User: The target is ThiS, a bacterial sulfur carrier protein. Where does this nanobody sit on it?

Target: MEIVVNGRPQAVPDESTLLDVLRSLSIDPSRVAIELNEEIVRKADWENTRLTSGARLEIVHFVGGGLR

Starting nanobody: QVQLQESGGGLVQAGGSLRLSCTTSGFTRRTKILSWFRQAPGEEREFVGAIVWQIGLTDYADSVEGRFTISRDNAKNTFYLQMNSLKTEDTAVYYCARTTRLSIYAGRPEVYDVWGQGTQVTVSS

Co-folded model of the target and the binder:
């Protein structure tokens, strides 16, 4: 299935969870905020959040010294 | 019609502490990031720190890291700036601001669509 990550199409396996996608993108979970379809998803919910085709993810990294 | 109101500013001696409050009203569930900025006379507004409202993730400018702490009280629609170990360089008008965008540019004032009126903090030597 295809999803959109930070405005770019991304092919992911069917039945992928949010955590599966983050793992495939090698994203450090310690300093990120994530929106799925314009709603922030708490880190505790990433493992249990199943994606559907056309899902829109926004992934924002906070790196210290001001949001960049 | 979202409104922000700062309170808690005042005069304090260097080395002292203050806690600022920013109370939000109106339609706040679209709010993604709440931030503190400060502005000294003749200078541009400077980013101080931010909180991602729904998850509590915070970030700070290097100049205040370790001294300032942002916290929230969801029940009161209020977030706070605890300022410790204050320096004369911290003298400024402090503003709270919000944006509906989850953005890596949240240290830039242009990202924010609602601003408070500001509260004066004066740190004396």
């Amino acid at each position: 299935m295809e999803i959109v990550v930070n405005g770019r199409p991304q092919a992911v396996p069917d039945e992928s969870t949010l955590l599966d996608v983050l793992r495939s993108l090698s994203i450090d979970p310690s300093r990120v905020a994530i929106e799925l379809n314009e709603e922030i998803v708490r880190k505790a919910d990433w493992e249990n959040t199943r994606l559907t085709s056309g899902a829109r993810l926004e992934i924002v990294h906070f790196v210290g010294g001001g949001l960049r | 019609q979202v409104q922000l109101q700062e309170s808690g500013g005042g005069l304090v001696q260097a080395g002292g502490s203050l806690r600022l409050s920013c109370t939000t009203s109106g339609f706040t569930r679209r709010t993604k990031i709440l931030s503190w900025f400060r502005q000294a006379p003749g200078e541009e507004r400077e980013f101080v720190g931010a909180i991602v409202w729904q998850i509590g993730l915070t970030d700070y400018a290097d100049s205040v890291e370790g001294r300032f702490t942002i916290s929230r009280d969801n029940a009161k629609n209020t977030f706070y700036l605890q300022m410790n170990s204050l320096k004369t360089e911290d003298t400024a008008v402090y503003y709270c601001a919000r944006t509906t965008r989850l953005s890596i540019y949240a240290g830039r004032p242009e990202v924010y669509d609602v601003w408070g009126q500001g509260t004066q903090v004066t740190v004396s030597s």

Expert: It covers strand residues A33, E35 and V60 of ThiS, neighbouring loops and the glycine-rich tail. Numbering is sequential along each chain, not by an antibody scheme. All structures and changes in binding here are predicted rather than measured.

User: Binder I104, in CDR3, touches target V60 and R68. What does I104->R do?

Expert: The modelled interface improves, and this design becomes the parent, the basis for further substitutions. Arginine keeps only the R68 contact, and binder V52 leaves target A33, so the contacts don't explain the gain.

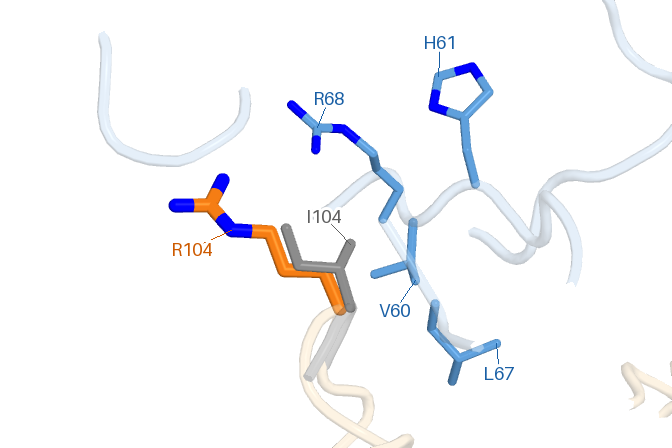
I104->R near target V60, H61, L67 and R68, with the old side chain gray, the new orange and target residues blue. Here and below, any dashes link polar atoms that lie close in one sampled model; a bond that most other predictions lack is treated as absent in the text.

User: CDR2's L57 lies against target R31, V32 and F62. How does L57->Y fare?

Expert: It ranks worse than the parent, with no reliable placement on ThiS. The ring may be too bulky for leucine's space.

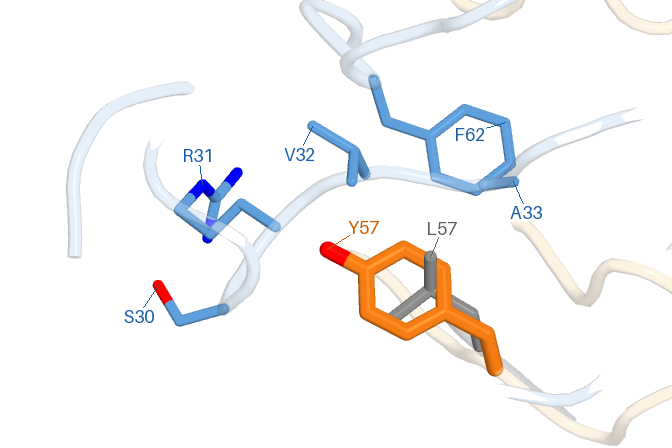
L57->Y beside target R31, V32 and F62.

User: CDR3's L102 rests on target A33, E35 and V60. What about L102->S?

Expert: The modelled interface deteriorates sharply, and the docking is uncertain. Small, polar serine probably cannot cover this largely nonpolar patch.

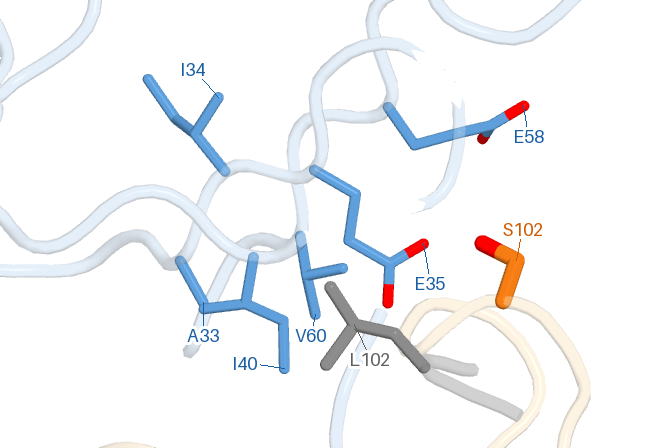
L102->S with target A33, E35 and V60.

User: And L102->I, against that same patch?

Expert: It ranks worse, without a dependable pose, so leucine stays. Isoleucine is similarly hydrophobic but branches nearer the backbone, suggesting that shape matters too.

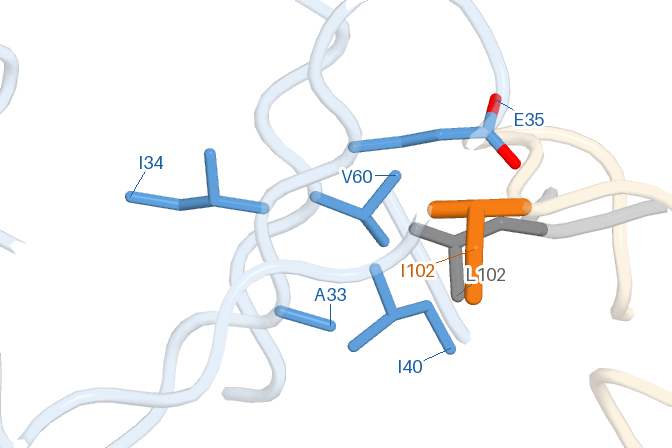
L102->I with target A33, E35 and V60.

User: CDR1's K32 forms a salt bridge with target E35, hydrogen-bonds to E38's backbone and touches I40. What follows from K32->G?

Expert: It is predicted to be harmful. No clear complex emerges, plausibly because glycine offers neither the charge nor the reach for this acidic spot.

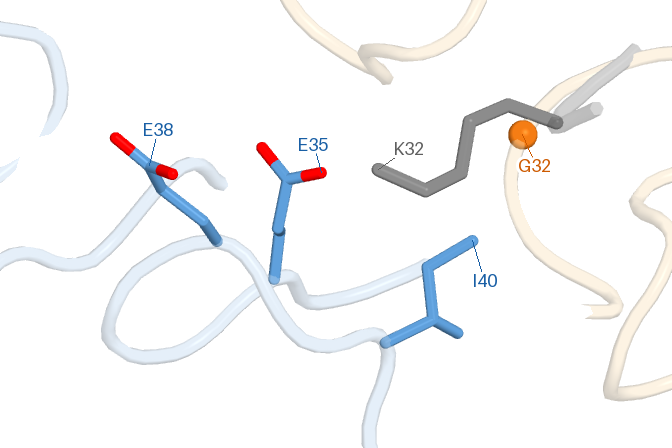
K32->G near target E35, E38 and I40.

User: CDR2's D59 pairs with target R31, touches F62, G64 and L67, and hydrogen-bonds to the G64 and G66 backbone. How about D59->K?

Expert: That design ranks worse and cannot be placed with confidence. A long, positive side chain may crowd the tail or repel target R31.

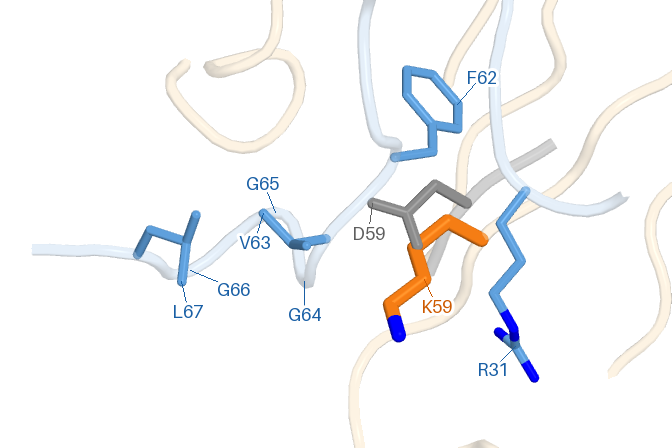
D59->K beside target R31 and F62 through L67.

User: CDR3's A106 touches target L67. What happens with A106->V?

Expert: The modelled interface improves greatly, making this the parent. Valine meets target F62 and G66, and its extra nonpolar surface probably fills the space better. Binder D59 gains a hydrogen bond to target G65's backbone but loses its salt bridge, while binder R104 leaves target R68.

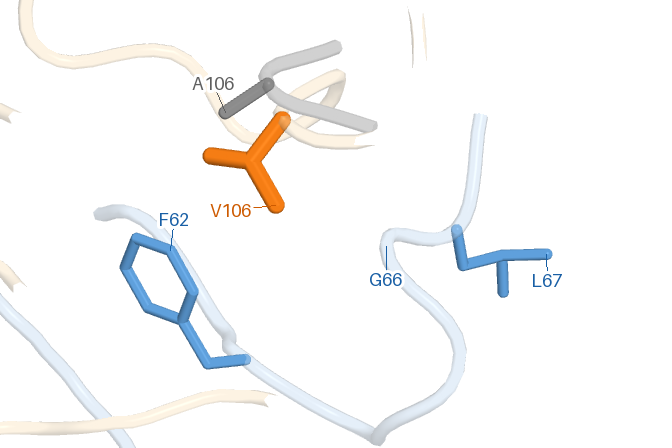
A106->V with target F62, G66 and L67.

User: CDR3's T100 has no lasting contact with ThiS. What does T100->L change?

Expert: It is predicted to be harmless, ranking about level, and the parent stays. Leucine doesn't engage the target either, which likely explains the tie.

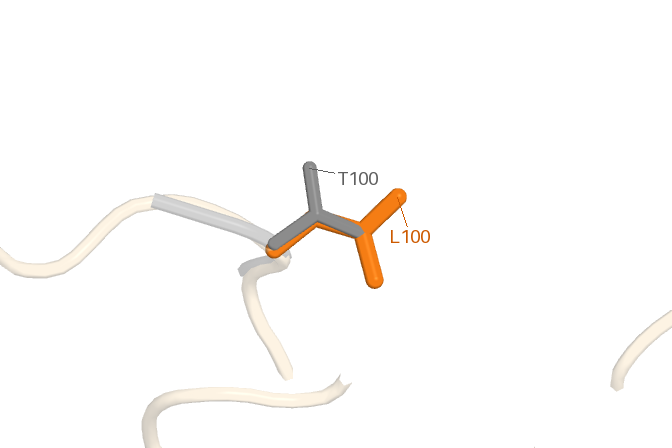
T100->L, with no target residue near enough to draw.

User: CDR3's S103 only grazes target V60 and F62. What about S103->V?

Expert: It ranks far worse. Valine grazes the same residues, but contacts move elsewhere: binder R104 gains a backbone hydrogen bond with target V63, and binder T58 loses its bond to target R31. Branching here may reshape the loop unfavorably.

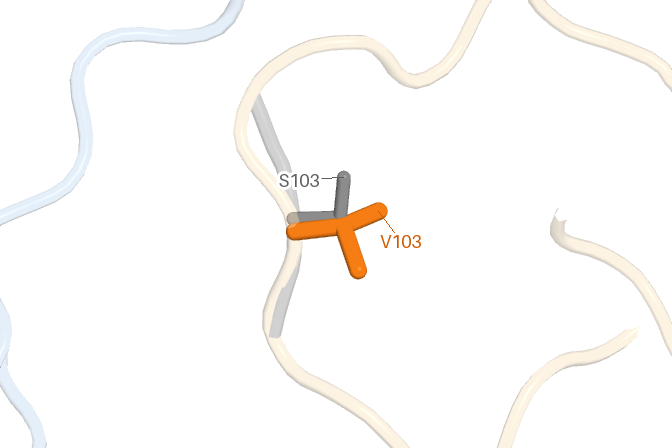
S103->V, with no target residue within drawing range.

User: CDR2's V52 began against target A33 and F62. How does V52->L do?

Expert: The modelled interface deteriorates badly, leaving no trustworthy pose. There may be too little room beside target F62 for a longer side chain.

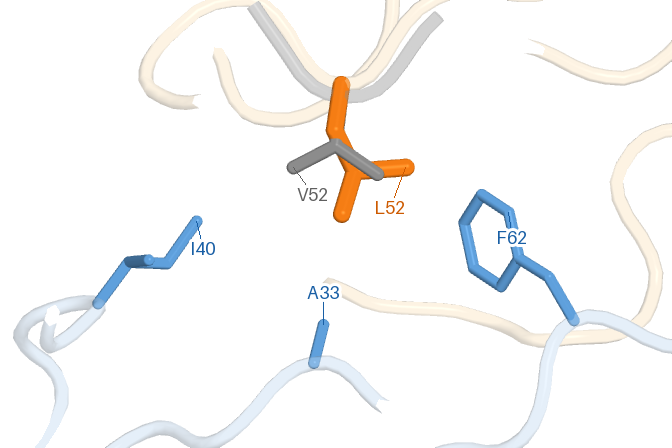
V52->L near target A33, I40 and F62.

User: Binder D59 now touches target F62 and G64 and hydrogen-bonds to the tail's glycines, while binder V106 meets target F62 and G66. What if D59->G and V106->Y come together?

Expert: The pair is predicted to be helpful, and both enter the parent. G59 only brushes the target. Y106 lies against target V60, F62 and G64 through G66, hydrogen-bonding to the backbone of H61, V63, G64 and G66. Tyrosine plausibly suits this mix of nonpolar surface and exposed backbone, and glycine may make room, but neither substitution can be credited alone.

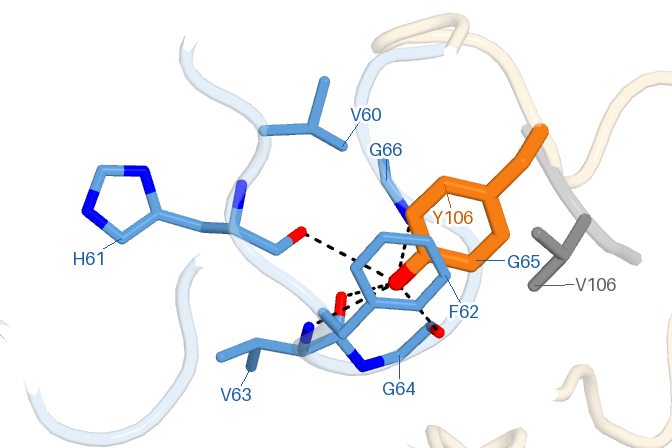
V106->Y among target residues V60 through G66.

User: Binder S103 skims target V60, and Y106 has that network along the tail. What do S103->G and Y106->R do together?

Expert: The design ranks far worse. The pose shifts, G103 makes no stable contact, and R106 touches target F62 and L67 without tyrosine's hydrogen bonds. Losing those bonds, loosening the loop, or both could be responsible.

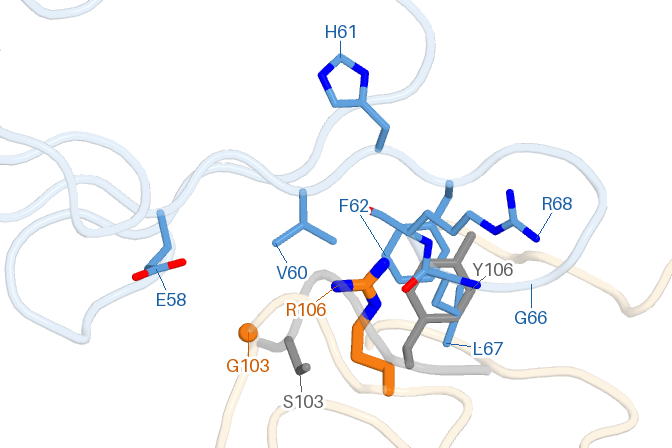
S103->G and Y106->R near target V60, F62 and L67.

User: CDR3's Y105 leans on target L67 and R68. What about Y105->P?

Expert: It is predicted to be very harmful. Proline makes only glancing contact with the tail, and binder R104 loses its backbone hydrogen bond with target L67. New bonds form from binder residues 106 to 108, but apparently cannot offset the lost aromatic ring and constrained backbone.

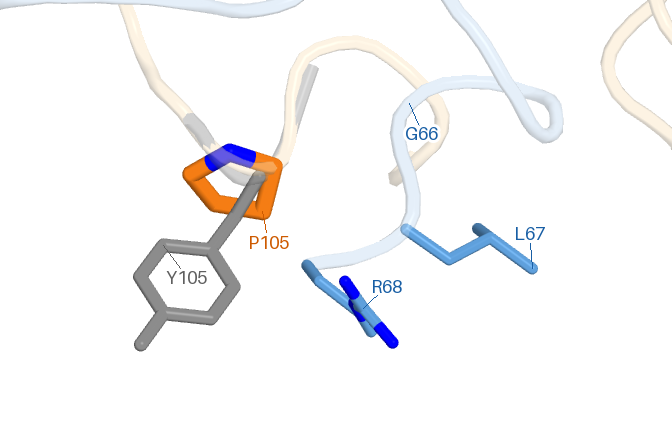
Y105->P beside target G66, L67 and R68.

User: CDR3's R108 touches target R68 and hydrogen-bonds to its backbone. How does R108->E fare?

Expert: The modelled interface deteriorates. Glutamate finds no steady partner, despite the arginine nearby. Target R68 ends the chain, so its terminal carboxylate may favor a positive hydrogen-bond donor over an acid.

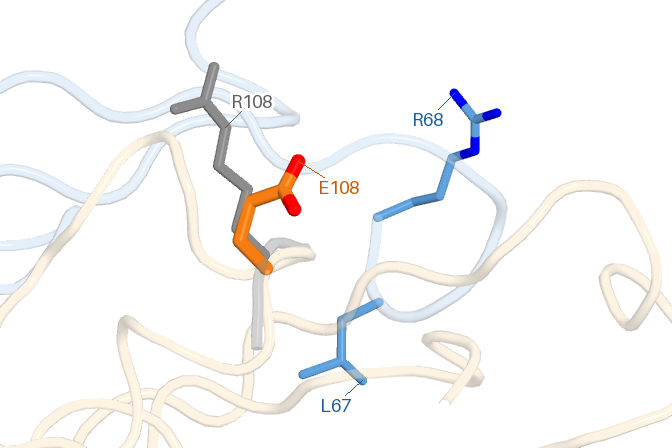
R108->E near target L67 and R68.

User: Binder R104 touches target N6, V60 and L67, sharing a backbone hydrogen bond with L67, while Y106 lies along the tail. What comes of R104->I with Y106->A?

Expert: This design ranks far worse. I104 meets target V60 and R68, A106 reaches only L67, and binder I33 and L102 lose target F62. The missing tyrosine network is a likely cause, though both substitutions may contribute.

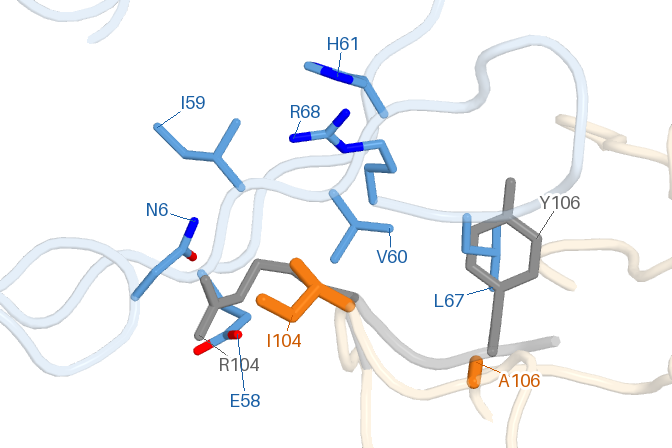
R104->I and Y106->A with target N6, V60, L67 and R68.

User: Binder L57 covers target R31 through A33 and F62, and Y106 meets target V60, F62 and the tail's backbone. What about L57->N with Y106->H?

Expert: Together they are predicted to be strongly harmful, and no convincing arrangement results. Asparagine may be too polar and histidine too short, but their effects cannot be separated.

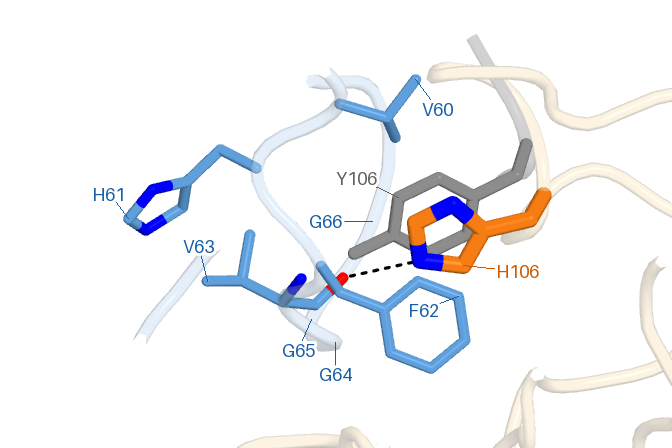
Y106->H among target residues V60 through G66.

User: Which design is best overall?

Expert: The one carrying D59->G, I104->R and A106->Y relative to the start. It ranks far better than the starting nanobody, with a confidently predicted interface.

Its sequence: QVQLQESGGGLVQAGGSLRLSCTTSGFTRRTKILSWFRQAPGEEREFVGAIVWQIGLTGYADSVEGRFTISRDNAKNTFYLQMNSLKTEDTAVYYCARTTRLSRYYGRPEVYDVWGQGTQVTVSS

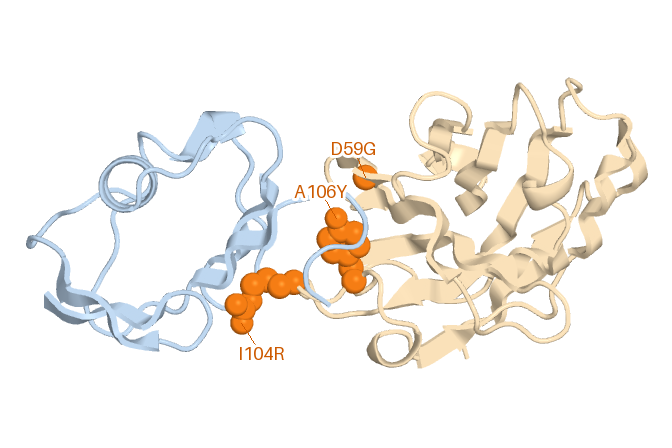
The whole final complex, with ThiS pale blue, the nanobody pale orange and side chains that differ from the start as orange spheres.

User: What does ThiS want from a binder?

Expert: The predictions favor closely fitted nonpolar side chains, binder V52, L57 and L102, over the patch formed by target A33, V60 and F62, with binder K32 supplying a positive charge beside target E35. Along the tail they favor binder Y106, combining a ring with hydrogen bonding, paired with a small G59. Binder R104, Y105 and R108 add packing and backbone hydrogen bonds around target L67 and R68.

They disfavor extra bulk at binder positions 52 and 57, serine or isoleucine at 102, valine at 103, proline at 105, removal of the lysine at 32, and charge reversal at 59 or 108. Every paired substitution that replaces Y106 also ranks far worse.